# An antibody Fv against a Pseudomonas surface-adhesin E family protein: the designs, mutation by mutation

The target is a surface-adhesin E family protein from Pseudomonas, and the binder is an antibody Fv with a heavy chain (HC) and a light chain (LC). Structures and outcomes alike are model predictions, with no experiment behind them yet.

Target: MSTKGAIRTDAGRYEVWFKIDSPLPPICRGNAFARSPADSVICESEKRSKTESSLSYYEINCARGTSRITQSIDYNFEGEVITQSDNESAKWTRPYPDSIGEGLNRLFCEKRD

Starting binder: VH: QVQLQESGPGLVKPSQTLSLTCTVSAYSIRRMGYWNWIRQHPGKGLEWIGYIDQFGGTNYNPSLKSRVTISRDTSKNQFSLKLSSVTAADTAVYYCARIIPNGRDHSWGQGTTLTVSS VL: DIQMTQSPSSLSASVGDRVTITCRASQNIRRYLAWYQQKPGKVPKPLIYSASRLESGVPSRFSGSGSGTDFTLTISSLQPEDVATYFCHQSYGDPWTFGAGTKLELK

Residues are numbered sequentially along each chain.

The starting design sits across the target's strands and a nearby loop. From CDR-H1, HC Arg30 and Arg31 form salt bridges with target Glu15, Glu59 and Asp86, while HC Met32 lies among Trp17, Ile73 and Gln84. HC Phe55 in CDR-H2 covers Lys4 and Trp17. CDR-H3 reaches Tyr75, Gly79 and Gln84, and the light chain meets the loop from Glu78 to Val81, largely through arginines.

Each design below changes one or two residues of the working design, the best so far.

## HC Phe55Gln

HC Phe55, in CDR-H2, rests its ring on target Lys4 and Trp17. The mutation swaps that ring for a polar amide. The design scores level with its parent, so the working design stays unchanged. Gln55 still touches Trp17, and its side chain hydrogen-bonds to the backbone of Lys4. That new bond may offset the lost aromatic surface.

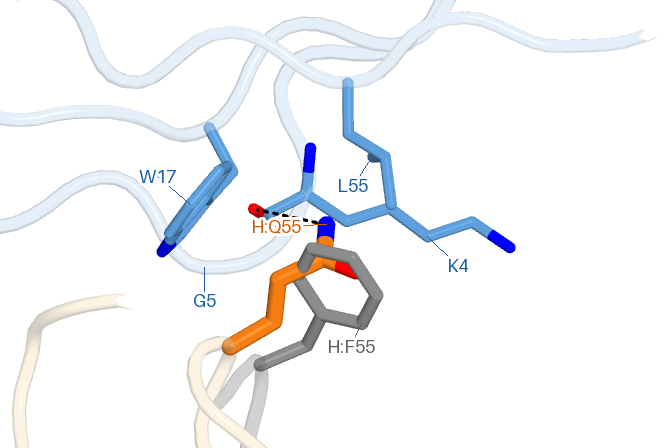
Close-up of HC Phe55Gln, with the old side chain in gray, the new one in orange and target residues Lys4, Gly5, Trp17 and Leu55 in blue. In every panel, a dashed line is a polar contact in that particular model; a bond that most other predictions lack is treated as absent in the text.

## LC Arg31Asp with LC Arg53Ser

LC Arg31 (CDR-L1) forms a salt bridge with target Glu80, and the side chain of LC Arg53 (CDR-L2) hydrogen-bonds to the backbone of Val81. Both arginines go, one of them to an acid. The pair is predicted to be severely damaging and is dropped. The model no longer places either residue reliably. An aspartate facing Glu80 should repel it, though the two mutations are not separated here.

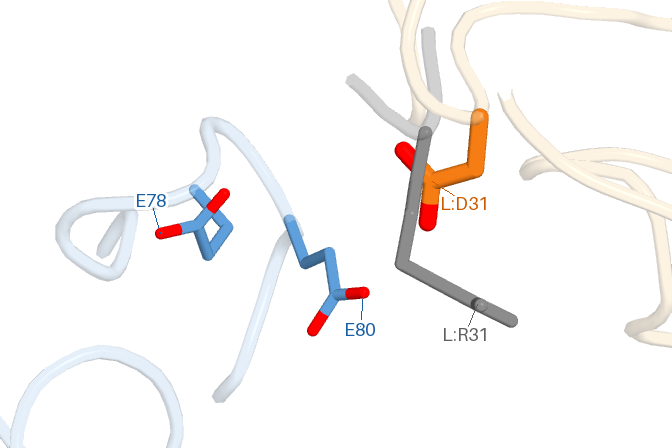
Close-up of LC Arg31Asp with target residues Glu78 and Glu80.

## HC Asn102Ile with HC Arg104His

Both positions are in CDR-H3. The side chain of HC Asn102 hydrogen-bonds to the backbone of target Gly79; HC Arg104 bonds to Gln84 through both its backbone and its side chain. This design scores below the working design, which is kept. Neither new residue is placed with confidence. Isoleucine cannot make asparagine's side-chain hydrogen bond, a plausible part of the loss, but the share of each mutation is unknown.

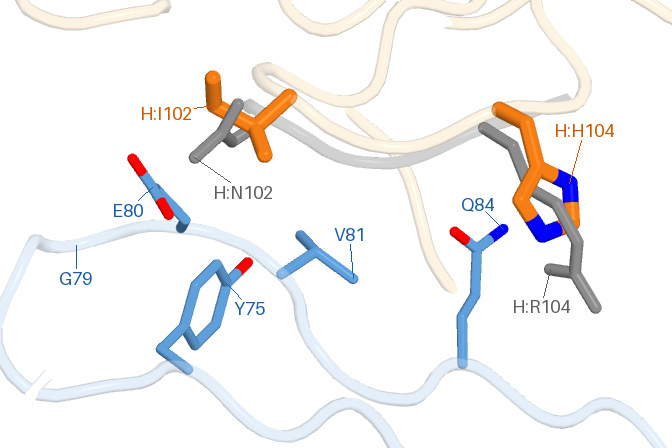
Close-up of HC Asn102Ile and HC Arg104His with target residues Tyr75, Gly79, Glu80, Val81 and Gln84.

## HC Met32Asp

HC Met32, in CDR-H1, nestles among target Trp17, Gln71, Ser72, Ile73 and Gln84, and its backbone hydrogen-bonds to Gln71. Aspartate is shorter and charged. The mutation is expected to reduce affinity greatly, and it goes no further. The model offers no trustworthy position for Asp32. The likely reason is that a negative charge is poorly suited to a site lined by Trp17 and Ile73.

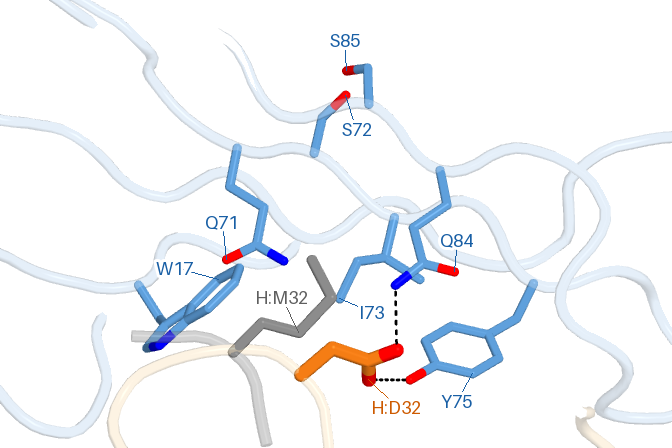
Close-up of HC Met32Asp with target residues Trp17, Gln71, Ser72, Ile73, Tyr75, Gln84 and Ser85.

## HC Phe55Tyr with HC Arg104Lys

HC Phe55 covers target Lys4 and Trp17, and HC Arg104 holds Gln84 by backbone and side chain. One mutation adds a hydroxyl to the ring; the other keeps the positive charge on a different side chain. Together they are predicted to be tolerated, with no real change, and are not carried forward. Tyr55 keeps its contacts and adds Gly5. Lys104 keeps the backbone bond to Gln84 but loses the side-chain one. Both swaps are conservative, which fits the flat result.

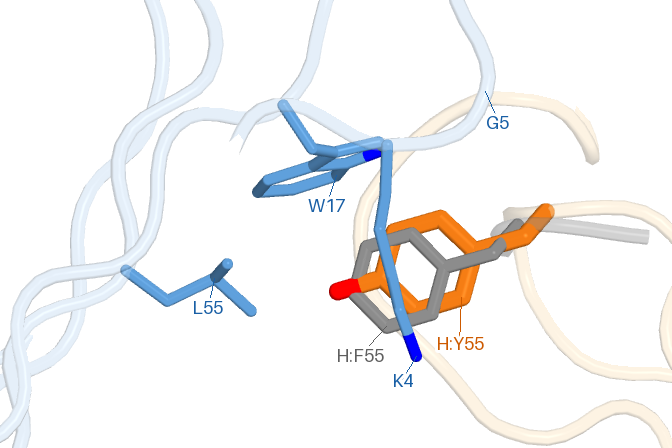
Close-up of HC Phe55Tyr with target residues Lys4, Gly5, Trp17 and Leu55.

## LC Tyr32Lys

LC Tyr32, in CDR-L1, lies against target Gly79, beside the acidic Glu78 and Glu80. The mutation trades an aromatic ring for a flexible positive charge. The modelled interaction gets much stronger, and Lys32 enters the working design. Lys32 itself still touches only Gly79. Its neighbor LC Arg31 gains contacts with Arg48 and Glu78, including a backbone-to-backbone hydrogen bond with Glu78, while HC Tyr27 loses its bond to Asp86. Added positive charge near two glutamates is a reasonable explanation, although no direct salt bridge from Lys32 appears.

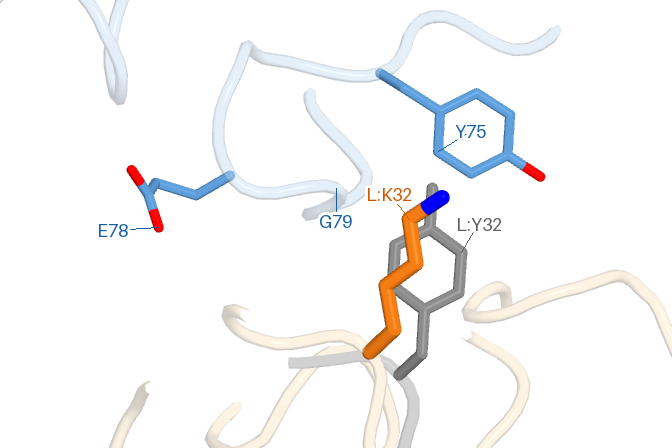
Close-up of LC Tyr32Lys with target residues Tyr75, Glu78 and Gly79.

## HC Arg30Tyr with HC Phe55Tyr

In the working design HC Arg30 (CDR-H1) lies on target Ile7, and its backbone hydrogen-bonds to Trp17. HC Phe55 covers Lys4, Trp17 and Leu55. Both become tyrosine. The pair is predicted to be advantageous, and both mutations are carried forward. Tyr30 repeats the contacts of Arg30, while Tyr55 keeps Lys4 and Trp17 but not Leu55. HC Arg31 also loses its salt bridge with Asp86. The listed contacts do not explain the gain; an aromatic ring may simply suit Ile7 better than a charged chain.

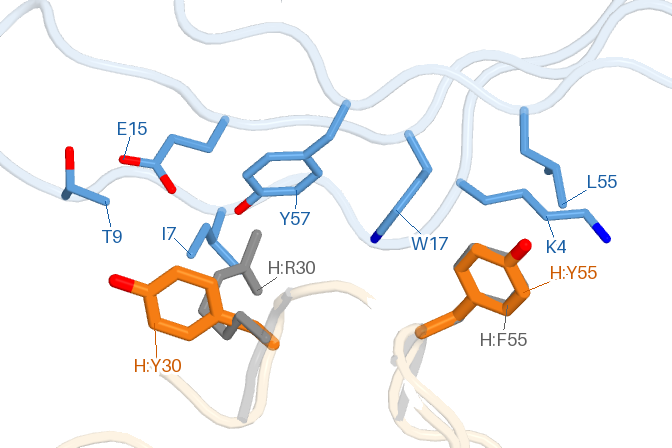
Close-up of HC Arg30Tyr and HC Phe55Tyr with target residues Lys4, Ile7, Thr9, Glu15, Trp17, Leu55 and Tyr57.

## LC Arg31Gly

LC Arg31 now touches target Arg48, Glu78 and Glu80, with a salt bridge to Glu80 and a backbone-to-backbone hydrogen bond with Glu78. Glycine removes the whole side chain. The design scores far below the working design and is set aside. Gly31 makes no lasting contact, and LC Ser50 lets go of Glu80 and Val81. LC Arg30 picks up a salt bridge with Glu78, but this evidently does not compensate. Losing the positive charge opposite Glu80 is the likely cause.

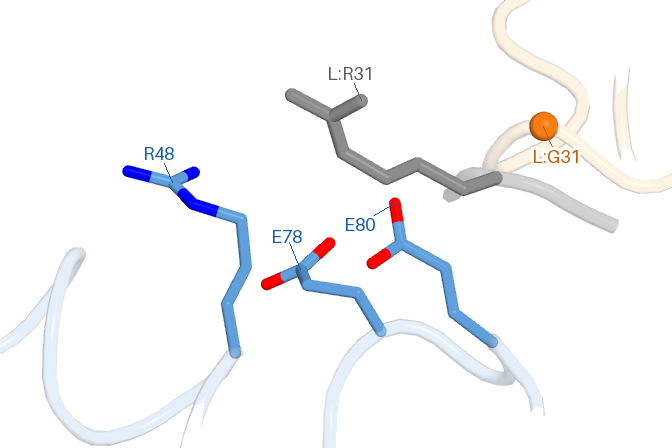
Close-up of LC Arg31Gly with target residues Arg48, Glu78 and Glu80.

## LC Arg30Glu with LC Arg31Lys

LC Arg30 lies against target Glu78, next to LC Arg31 with its salt bridge to Glu80. Here position 30 reverses its charge and position 31 keeps it. The modelled interaction gets weaker, so neither mutation is kept. Lys31 holds Glu80 and adds a salt bridge with Glu78, whereas Glu30 sits against Glu78, like charge on like. That repulsion is the more obvious suspect, but the pair leaves it unproven.

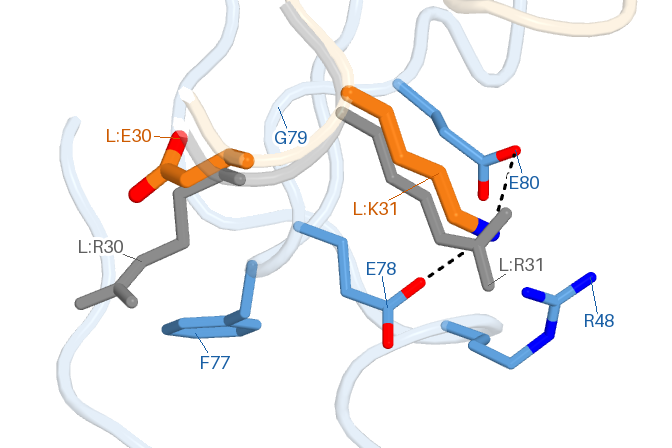
Close-up of LC Arg30Glu and LC Arg31Lys with target residues Arg48, Phe77, Glu78, Gly79 and Glu80.

## HC Tyr27Ser with HC Tyr55Asn

HC Tyr27, in CDR-H1, hydrogen-bonds to target Gln71, and HC Tyr55 covers Lys4 and Trp17. Both rings give way to small polar side chains. The change is expected to reduce affinity sharply, and the working design stands. Neither replacement has a dependable modelled position. Two aromatic surfaces disappear at once, which may be the reason, but the damage cannot be divided between them.

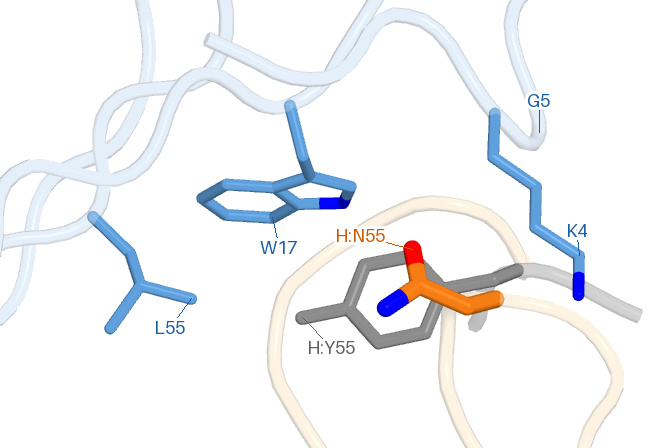
Close-up of HC Tyr55Asn with target residues Lys4, Gly5, Trp17 and Leu55.

## HC Tyr30Lys with LC Arg53Leu

HC Tyr30 lies on target Ile7, with its backbone bonded to Trp17. LC Arg53 forms a salt bridge with Glu80 and, through its side chain, a hydrogen bond to the backbone of Val81. This double mutant is predicted to be badly damaging and is rejected. Lys30 gains a salt bridge with Glu15 but loses the backbone bond to Trp17; Leu53 keeps only a marginal contact with Val81. Losing the charge pair with Glu80 probably hurts, though Lys30 may contribute too.

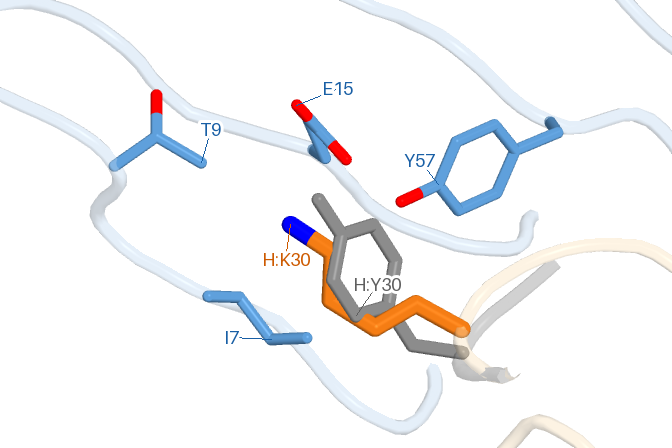
Close-up of HC Tyr30Lys with target residues Ile7, Thr9, Glu15 and Tyr57.

## HC Tyr27His with HC Tyr30Gly

HC Tyr27 hydrogen-bonds to target Gln71, and HC Tyr30 lies on Ile7 with its backbone bonded to Trp17. One becomes histidine, the other loses its side chain. The result falls far below the working design, which remains in place. The model cannot settle either residue. Glycine leaves nothing to cover Ile7, a likely contributor, but His27 is not tested alone.

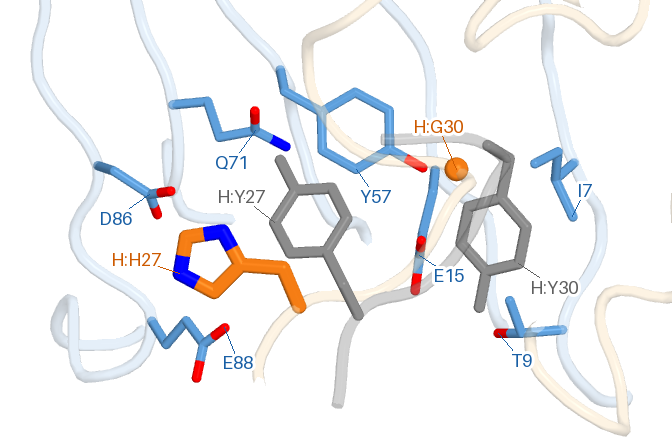
Close-up of HC Tyr27His and HC Tyr30Gly with target residues Ile7, Thr9, Glu15, Tyr57, Gln71, Asp86 and Glu88.

## HC Met32Phe with HC Tyr55Phe

HC Met32 still sits among target Trp17, Gln71, Ser72, Ile73 and Gln84, and HC Tyr55 covers Lys4 and Trp17. Both become phenylalanine. The modelled interaction gets much weaker, and the pair is discarded. Phe32 touches Trp17, Ile73 and Tyr75 but no longer Ser72 or Gln84. HC Pro101 and Asn102 lose their bonds to Tyr75 and Gly79. The bulkier, stiffer ring at 32 is the likelier culprit, since the starting design already carried Phe55, but the two are not isolated.

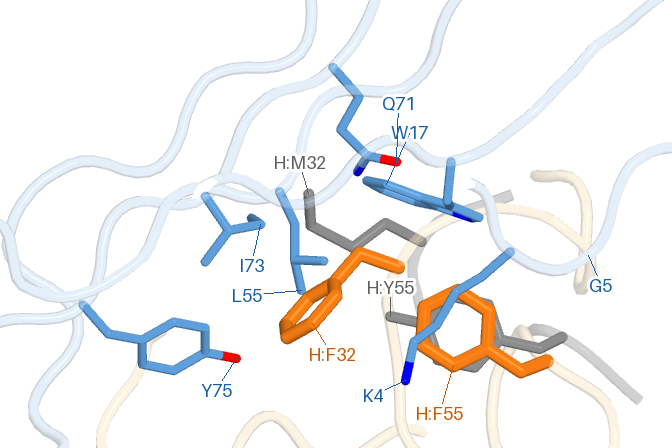
Close-up of HC Met32Phe and HC Tyr55Phe with target residues Lys4, Gly5, Trp17, Leu55, Gln71, Ile73 and Tyr75.

## HC Arg31Leu with HC Arg104His

HC Arg31 forms a salt bridge with target Glu59 and touches Tyr57 and Gln71; HC Arg104 holds Gln84. Both positive side chains are replaced. The design scores about even with the working design and does not displace it. However, the binder now docks differently: Leu31 meets Ile20, Ser22 and Ser54, while His104 bonds to Ile82 and Thr83. The even score therefore says little about whether either mutation suits the original site.

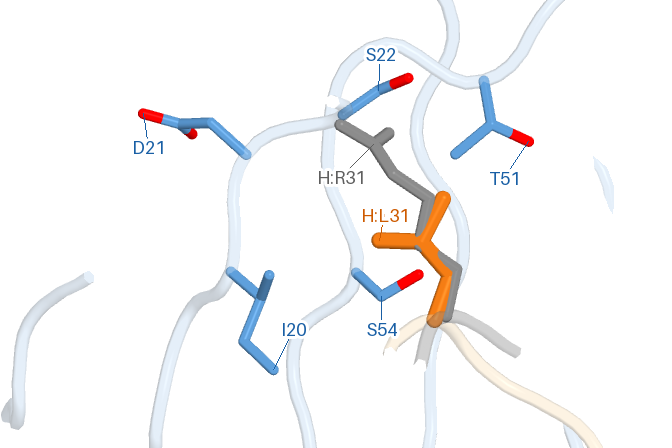
Close-up of HC Arg31Leu with target residues Ile20, Asp21, Ser22, Thr51 and Ser54, the old binder laid onto the new pose.

## HC Gln54Met with HC Tyr55Leu

Both residues are in CDR-H2: HC Gln54 touches target Trp17, and HC Tyr55 covers Lys4 and Trp17. Each becomes a flexible nonpolar side chain. The pair is expected to enhance affinity, and it joins the working design. Met54 stays on Trp17, and Leu55 adds Leu55 of the target. HC Asn102 shifts its side-chain bond from the backbone of Gly79 to that of Val81, and LC Arg31 drops its contact with Arg48. Greater nonpolar contact around Trp17 is a fair inference, with credit shared.

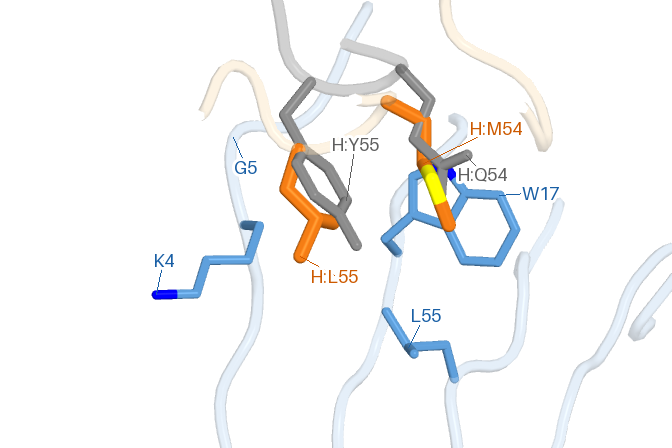
Close-up of HC Gln54Met and HC Tyr55Leu with target residues Lys4, Gly5, Trp17 and Leu55.

## HC Arg104Glu

HC Arg104 in CDR-H3 bonds to target Gln84 through both backbone and side chain. Glutamate reverses its charge. The mutation is predicted to be highly damaging and is not adopted. Only the backbone bond to Gln84 survives, and HC Asn102 loses its bond to Val81. Lys104 also gave up the side-chain bond, without a visible penalty alongside Tyr55, so the reversed charge seems the better explanation.

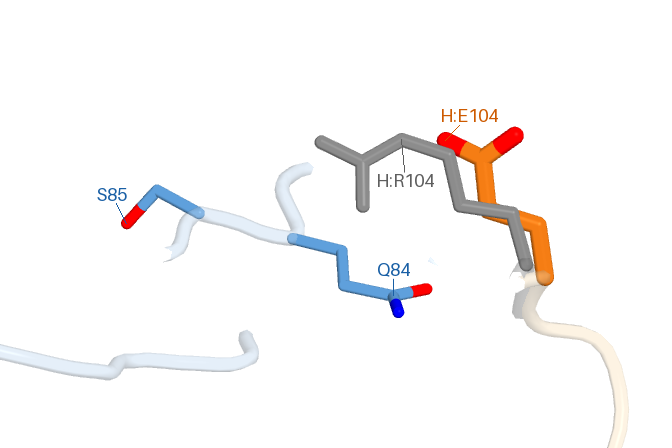
Close-up of HC Arg104Glu with target residues Gln84 and Ser85.

## LC Arg30Lys

LC Arg30 now has a salt bridge with target Glu78. Lysine preserves the charge but changes the group carrying it. This design scores below the working design, which is retained. Lys30 still touches Glu78 without the salt bridge; HC Asn102 loses Glu80 and Val81, and LC Lys32 loses its bond to the backbone of Gly79. The weaker pairing with Glu78 plausibly accounts for part of the drop.

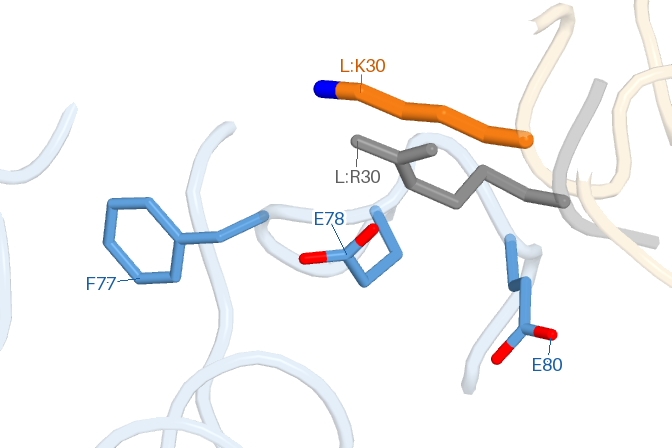
Close-up of LC Arg30Lys with target residues Phe77, Glu78 and Glu80.

## HC Tyr30Ile with LC Ser50Phe

HC Tyr30 now touches target Gly5, Ala6, Ile7 and Tyr57, and its side chain hydrogen-bonds to the backbones of Lys4 and Gly5. LC Ser50 (CDR-L2) has no lasting contact. Both become nonpolar. The pair is predicted to be strongly damaging, and the working design is kept. Ile30 retains Ile7 and the backbone bond to Trp17 but cannot replace tyrosine's side-chain bonds. Phe50 lands on Gly79 and Glu80, and LC Arg30 loses its salt bridge with Glu78. Either mutation could be responsible.

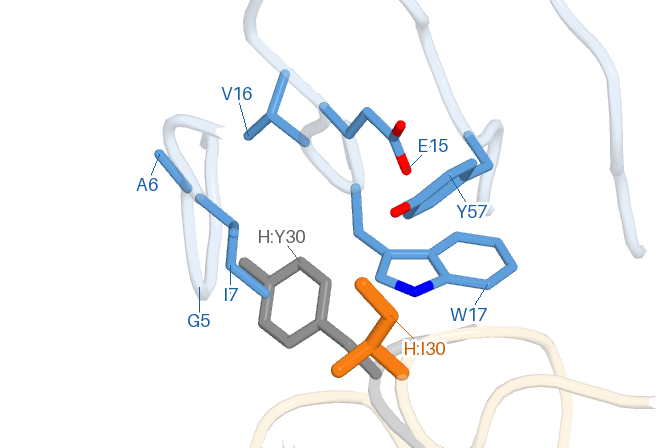
Close-up of HC Tyr30Ile with target residues Gly5, Ala6, Ile7, Glu15, Val16, Trp17 and Tyr57.

## The final design

The overall best is the working design with HC Arg30Tyr, Gln54Met and Phe55Leu and LC Tyr32Lys. It scores far above the starting design, and its predicted interface is modelled with confidence.

Final binder: VH: QVQLQESGPGLVKPSQTLSLTCTVSAYSIYRMGYWNWIRQHPGKGLEWIGYIDMLGGTNYNPSLKSRVTISRDTSKNQFSLKLSSVTAADTAVYYCARIIPNGRDHSWGQGTTLTVSS VL: DIQMTQSPSSLSASVGDRVTITCRASQNIRRKLAWYQQKPGKVPKPLIYSASRLESGVPSRFSGSGSGTDFTLTISSLQPEDVATYFCHQSYGDPWTFGAGTKLELK

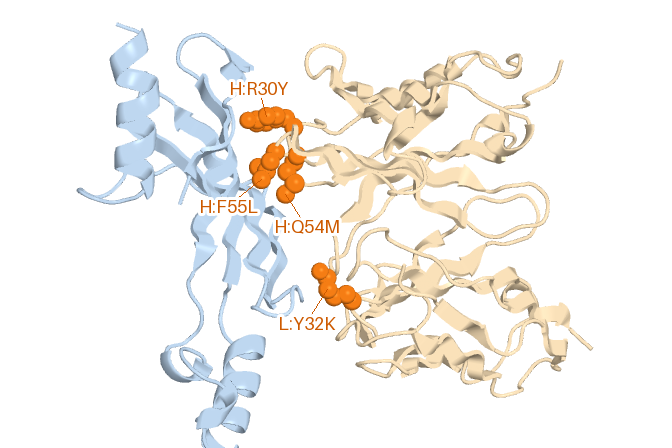
The whole final complex, target in pale blue and binder in pale orange, with the side chains that differ from the start as orange spheres.

## What this target wants from a binder

The predictions favor a nonpolar, flexible center. HC Met32 fits among Trp17, Ile73 and Gln84; aspartate there is clearly damaging, and phenylalanine looks poor, though it was tested only in a pair. Around Trp17, HC Met54 and Leu55 work well together. Position 55 is otherwise forgiving, accepting glutamine, phenylalanine or tyrosine in some contexts.

HC Tyr30 offers both a ring for Ile7 and side-chain bonds to the strand backbone. Lysine, glycine and isoleucine all accompany large losses, each beside a second mutation. HC Tyr27 is probably worth keeping, on similarly shared evidence.

The loop from Glu78 to Glu80 favors positive charge on the light chain. Lys32 brings a large predicted gain by itself, Arg31 should not become glycine, and Arg30 is preferred even over lysine. Acids facing these glutamates are best avoided, and LC Arg53 seems worth preserving. In CDR-H3, position 104 should not turn negative; lysine may be acceptable, while histidine remains unclear. HC Asn102 is best left alone until its replacement is tested singly.